Engineer: The target is a peroxiredoxin from Lishizhenia, possibly a single domain: MKIGEKLPNLKLKTHQETFIYTLSLIGESNLLFVVQGKEEGVEKLLLENFDALVNENIEVYIINQTSPQENLELQRSKGWPFTFISDTKKELLRALGAKKSLLNTKPATIFLLGMDGSLQKSWKNEEFDITELLAV

The starting design is an 81-residue minibinder: MEEWKIYLLRDKKGEVTLVLEWPNGRHYLRPPNGSWAYLRSREFKRLIENNEVKEITIKTDEGNYAVMRERGLKILKEYLR

The two are predicted to dock like this:
Amino acid sequence: MKIGEKLPNLKLKTHQETFIYTLSLIGESNLLFVVQGKEEGVEKLLLENFDALVNENIEVYIINQTSPQENLELQRSKGWPFTFISDTKKELLRALGAKKSLLNTKPATIFLLGMDGSLQKSWKNEEFDITELLAV
Amino acid sequence: MEEWKIYLLRDKKGEVTLVLEWPNGRHYLRPPNGSWAYLRSREFKRLIENNEVKEITIKTDEGNYAVMRERGLKILKEYLR
């Protein structure tokens, strides 16, 4: 997925056992897609800054291939506020351009989409810098 | 001093959903199963229209997700007694 390209309309399954369409996410918030990495450093950083992210209209989605129930249990045990996507068929990962494993990377792969669903920025093979998201 | 809101939304079966509202009007929900998720504006309006609503306003200078989550859970526990 190149800068300025838009995410196609996909049917995603959440940790709440619900389906959401990517088209339904457009227009209200910027979208931060975090492909779950080997370590929890990004999630801890996002949790520490969760209120700032909400104030900046940024929704955080964690992408993995773990079942909805396992993701729900992980959310509860960690106290994380993030929505989890069980991308078991790799439809979302493929759309983001992850033809090979972006899962369990170190550092985690992260995509920022604008309110129109277009790719604004990605962090691939680089440390995530949250100050690039938060306004001055 | 910022204004937060906590909503208790009781459905027809008596199950209660908790909603947190940030000062900027964003919503975060906890359904009866205890999971948390972002709540979109359209879905919030639908929930308000289709449930019995109890609204609690909290004015504080020290509000954040962690504080309001804990306050909301305590309020929910008392409401369910």

What does the site look like?

Analyst: Every structure and binding outcome here comes from computation, not experiment. Binder Trp22, Tyr28 and Tyr65 cover a hydrophobic patch formed by target Phe50, Val54 and Pro81. Binder Arg26 and Arg40 pair with target Glu28, while the binder's fourth strand hydrogen-bonds to target His15, Gln16 and Gln75.

Engineer: The starting design is our reference until a change improves on it. Does N24D impair binding?

Analyst: Yes, predicted binding is greatly impaired. Binder Asn24, in a loop, hydrogen-bonds to the backbone of target Val54. Aspartate loses that bond, probably because it lacks the amide donor, and binder Arg26 also loses its hold on target Glu28.

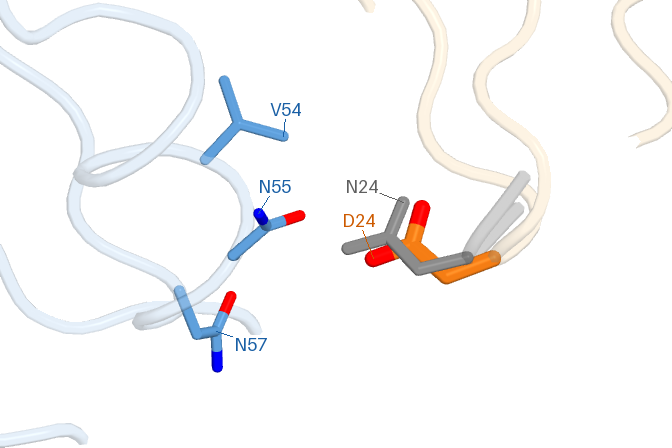
N24D near target Val54, Asn55 and Asn57, with the old side chain gray, the new one orange and target residues blue. The close-ups each come from a single predicted structure, whose polar contacts are dashed; the text follows the consensus of the predictions, so the two can differ.

Engineer: What consequence does N24T have?

Analyst: Modelled binding becomes weaker. Threonine only grazes target Asn55, and its shorter side chain apparently cannot supply the bond to target Val54.

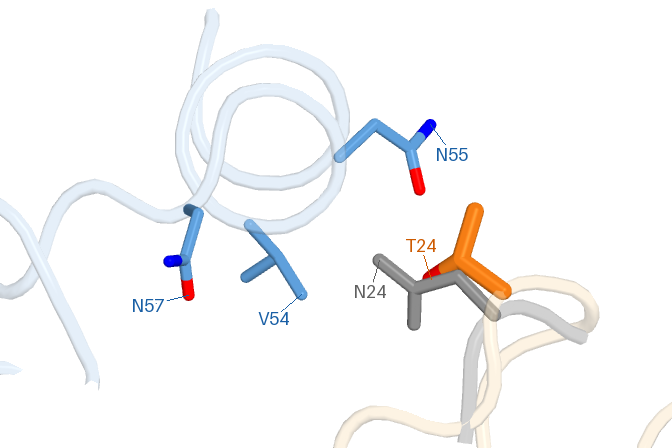
N24T with target Val54, Asn55 and Asn57.

Engineer: Briefly: N33S and binding?

Analyst: Essentially no predicted effect, so the reference stands. This binder loop residue bonds to target Arg76 through its backbone, which serine does too.

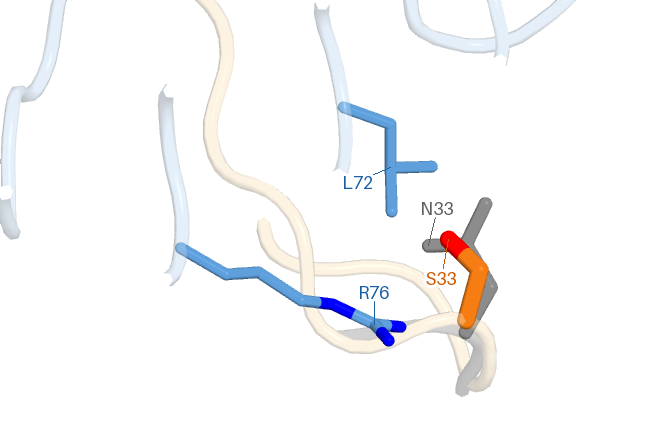
N33S with target Leu72 and Arg76.

Engineer: Does N33P impair binding?

Analyst: No, predicted binding stays about level, and the reference is unchanged. Proline loses the bond to target Arg76, but the backbone of binder Gly34 picks one up, which may compensate.

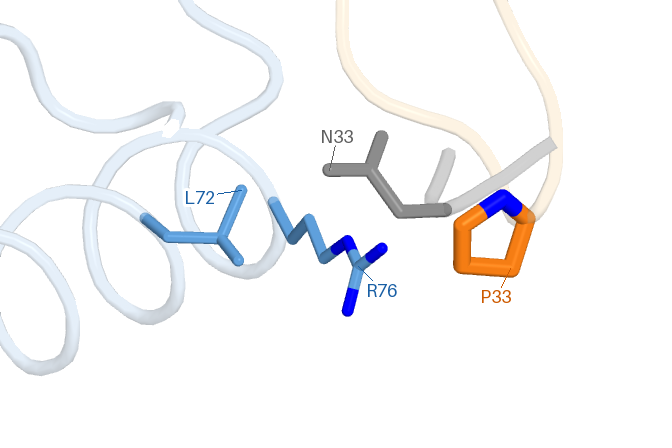
N33P with target Leu72 and Arg76.

Engineer: What does P31L do to binding?

Analyst: Predicted binding becomes stronger. In the binder's third strand, proline hardly reaches target Gln16, whereas the longer leucine rests against it. Binder Ser35 also gains packing and a backbone bond there, suggesting a snugger fit. The reference now carries P31L.

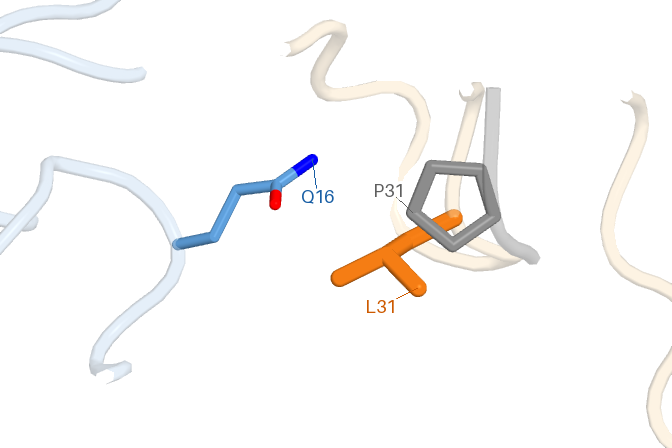
P31L with target Gln16.

Engineer: W22F and binding?

Analyst: Impairs it, by prediction. In the binder's second strand, phenylalanine still covers target Phe50 and Val54, but has no donor for target Asp51. That lost bond may matter, as may binder Tyr28 losing contact with target Pro81.

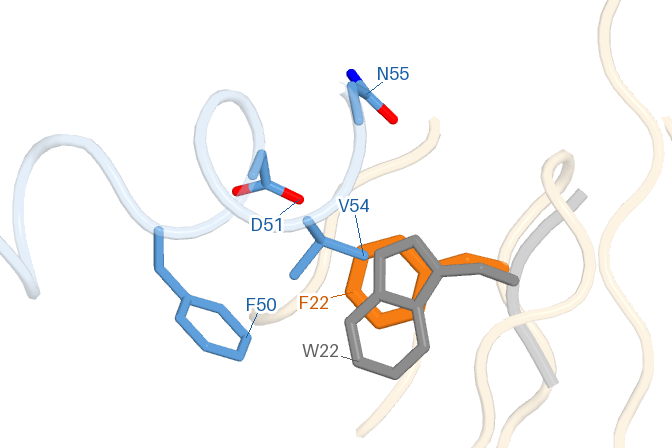
W22F with target Phe50, Asp51 and Val54.

Engineer: Does W22Y impair binding?

Analyst: Yes, computed binding falls sharply. Tyrosine keeps a hydrogen bond to target Asp51 but no longer lies against target Phe50, and binder Tyr28 again leaves target Pro81. On this reference, the bond alone seems insufficient.

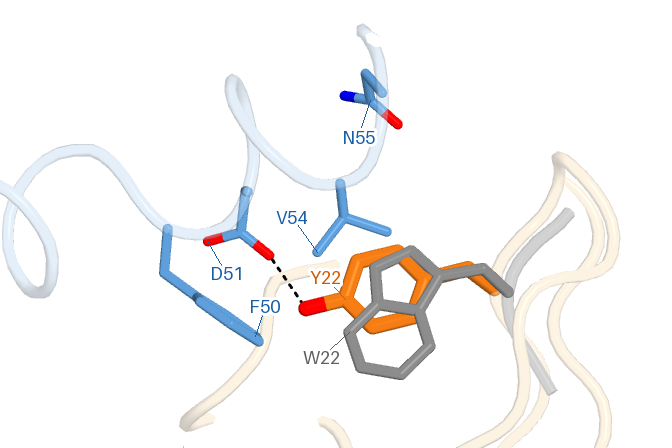
W22Y with target Phe50, Asp51 and Val54.

Engineer: What follows from N33D?

Analyst: Binding is expected to weaken. An acid might look suited to target Arg76, but no salt bridge forms and the backbone bond disappears. Unlike with proline, no neighbour replaces that bond, which may explain the difference.

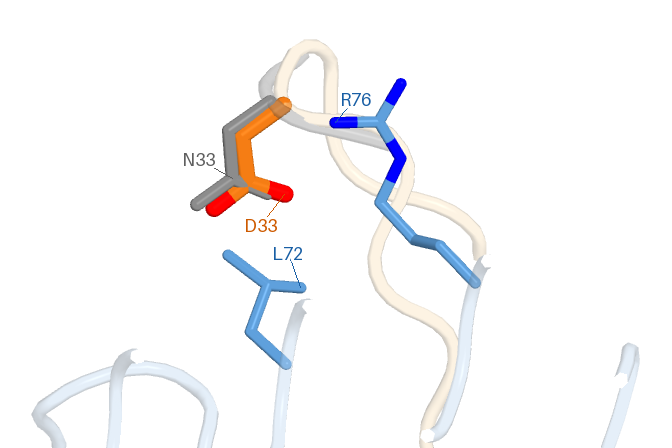
N33D with target Leu72 and Arg76.

Engineer: Briefly: Y65W?

Analyst: It improves predicted binding. In the binder's second helix, tryptophan keeps tyrosine's packing against target Phe50 and Pro81 and its backbone bond to target Asp51. The larger ring may cover the patch better, though no new contact accounts for the gain. The reference becomes P31L/Y65W.

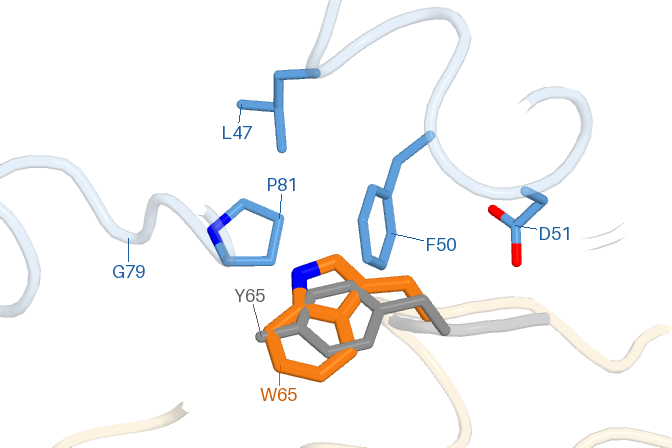
Y65W with target Phe50, Asp51 and Pro81.

Engineer: Does W22F impair binding on this reference?

Analyst: Yes, modelled binding is impaired again. The ring's packing survives, but its bond to target Asp51 goes, as do binder Ser35's contacts with target Gln16.

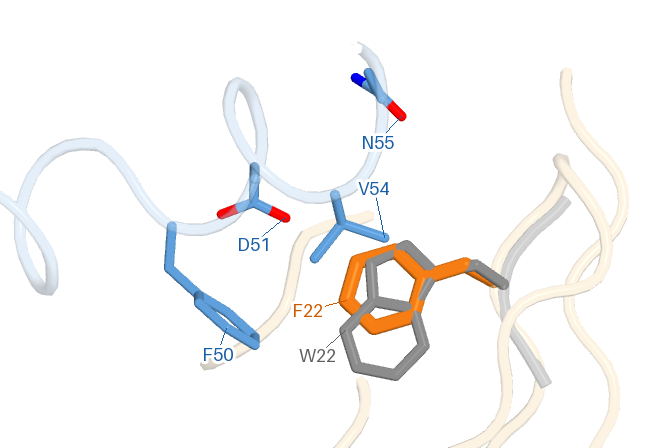
W22F with target Phe50, Asp51 and Val54.

Engineer: What consequence does R26F have?

Analyst: Predicted binding becomes weaker. From the binder's third strand, arginine makes a salt bridge with target Glu28 and hydrogen bonds to that residue's backbone and to target Asn57. Phenylalanine offers only packing against target Phe50 and Val54, apparently a poor trade.

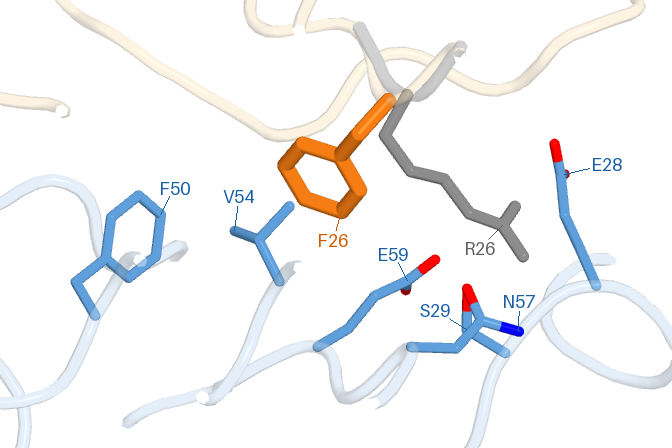
R26F with target Glu28, Phe50, Val54 and Asn57.

Engineer: N24S and binding?

Analyst: Impairs it in the prediction. Serine merely brushes target Val54 and Asn55. Like aspartate and threonine, it loses the bond to the target backbone, suggesting that both asparagine's reach and its donor matter.

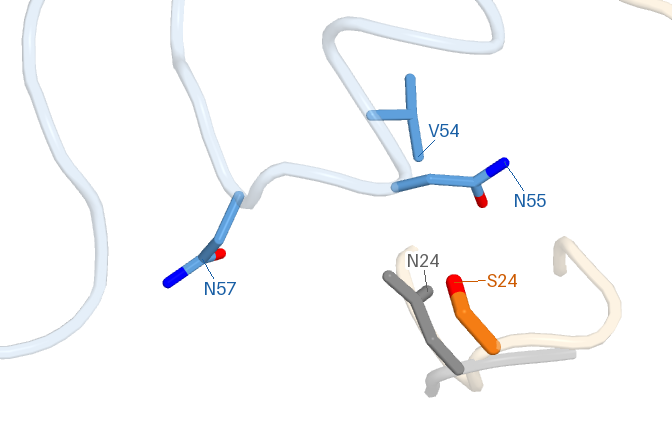
N24S with target Val54, Asn55 and Asn57.

Engineer: Does W65K impair binding?

Analyst: Yes, predicted binding is far weaker. The binder cannot be placed reliably in this trial, so its contacts are unknown. A flexible, charged lysine is presumably a poor cover for target Phe50 and Pro81.

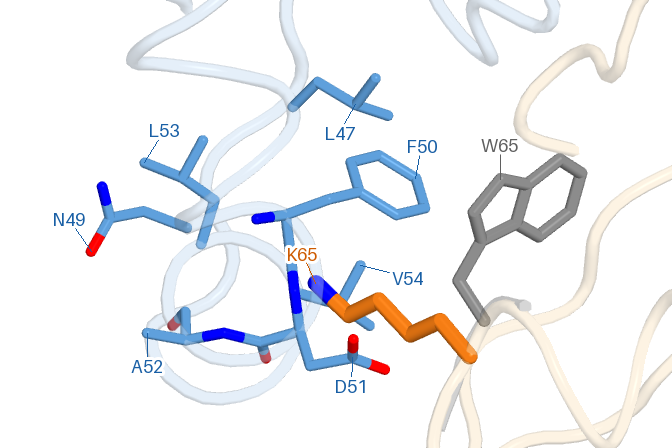
W65K laid onto the earlier design's pose, with target Leu47, Phe50, Asp51 and Val54.

Engineer: What does W65L do?

Analyst: Computed binding becomes weaker. Leucine still meets target Phe50 and Pro81 and keeps the backbone bond to target Asp51, so the contacts don't explain the loss. A broad aromatic face may suit this patch better than a small aliphatic group.

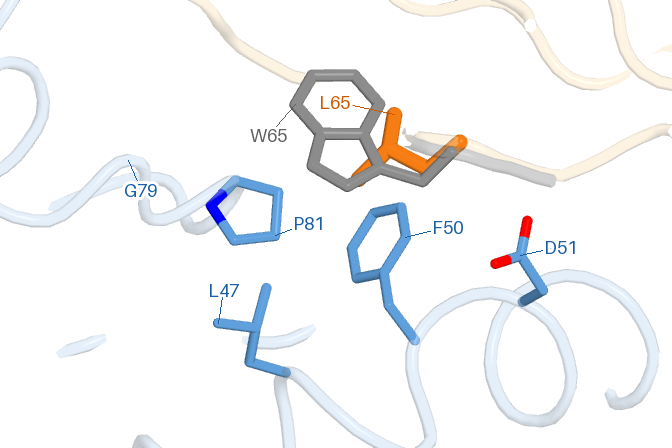
W65L with target Phe50, Asp51 and Pro81.

Engineer: Briefly: Y28F and binding?

Analyst: It impairs predicted binding. This ring in the binder's third strand still sits against target Phe50 and Pro81, but without the hydroxyl it loses its bond to the Pro81 backbone. That polar group probably helps anchor it.

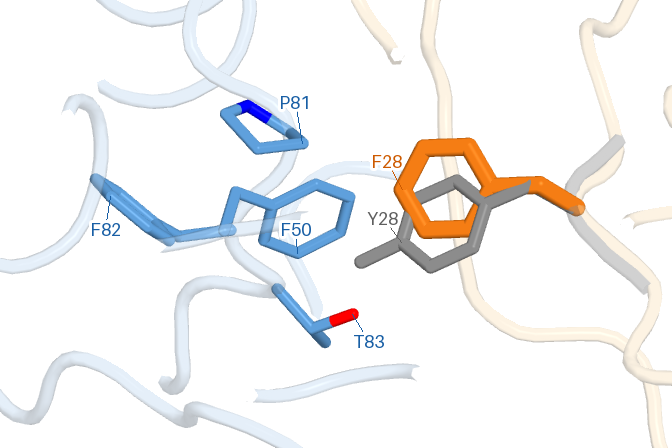
Y28F with target Phe50, Pro81, Phe82 and Thr83.

Engineer: Does W22Y impair binding on the P31L/Y65W reference?

Analyst: No, it improves predicted binding, and the change is kept. Tyrosine now packs against target Phe50 as well as Asp51 and Val54, while hydrogen-bonding to Asp51. Binder Tyr28 gains a bond to target Glu59, and binder Arg40 reaches target Ile20. The earlier W22Y trial differed only in having tyrosine at binder position 65, so Trp65 reverses the outcome, perhaps by altering how the rings share target Phe50.

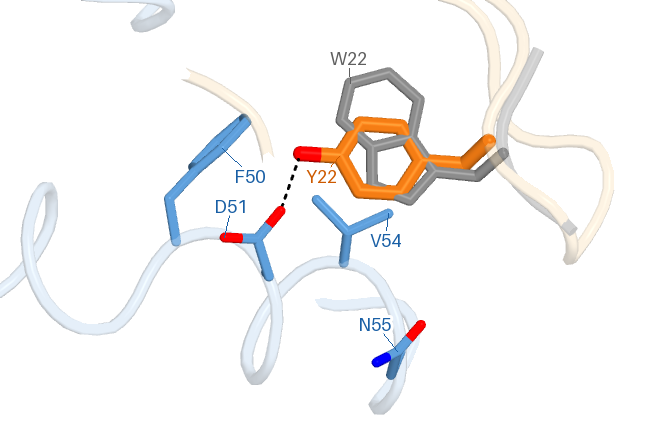
W22Y with target Phe50, Asp51 and Val54.

Engineer: Which design is best overall?

Analyst: W22Y/P31L/Y65W, predicted to bind far better than the start, with a confidently modelled interface: MEEWKIYLLRDKKGEVTLVLEYPNGRHYLRLPNGSWAYLRSREFKRLIENNEVKEITIKTDEGNWAVMRERGLKILKEYLR

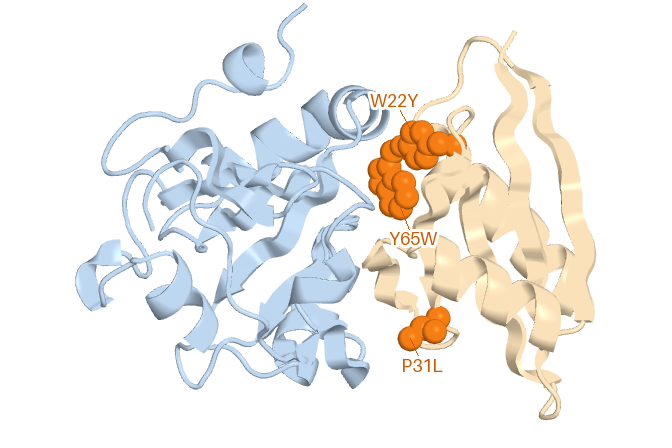
The final complex, with the target pale blue, the binder pale orange and the W22Y/P31L/Y65W side chains as orange spheres.

Engineer: What does this target want from a binder?

Analyst: The predictions favor aromatic cover over target Phe50, Val54 and Pro81: tryptophan at binder position 65, tyrosine with its hydroxyl at 28, and a ring at 22 that both meets target Phe50 and donates a hydrogen bond to target Asp51. Tyrosine is preferred at 22 only alongside binder Trp65, so a change rejected in one setting can deserve another trial.

Around that core, they favor binder Asn24 for the target Val54 backbone, binder Arg26 for target Glu28, and binder Leu31 against target Gln16. Binder position 33 accepts asparagine, serine or proline, all of which leave the loop a backbone bond to target Arg76.

In the binder, they disfavor phenylalanine at 22, 26 or 28, aspartate, serine or threonine at 24, aspartate at 33, and leucine or especially lysine at 65.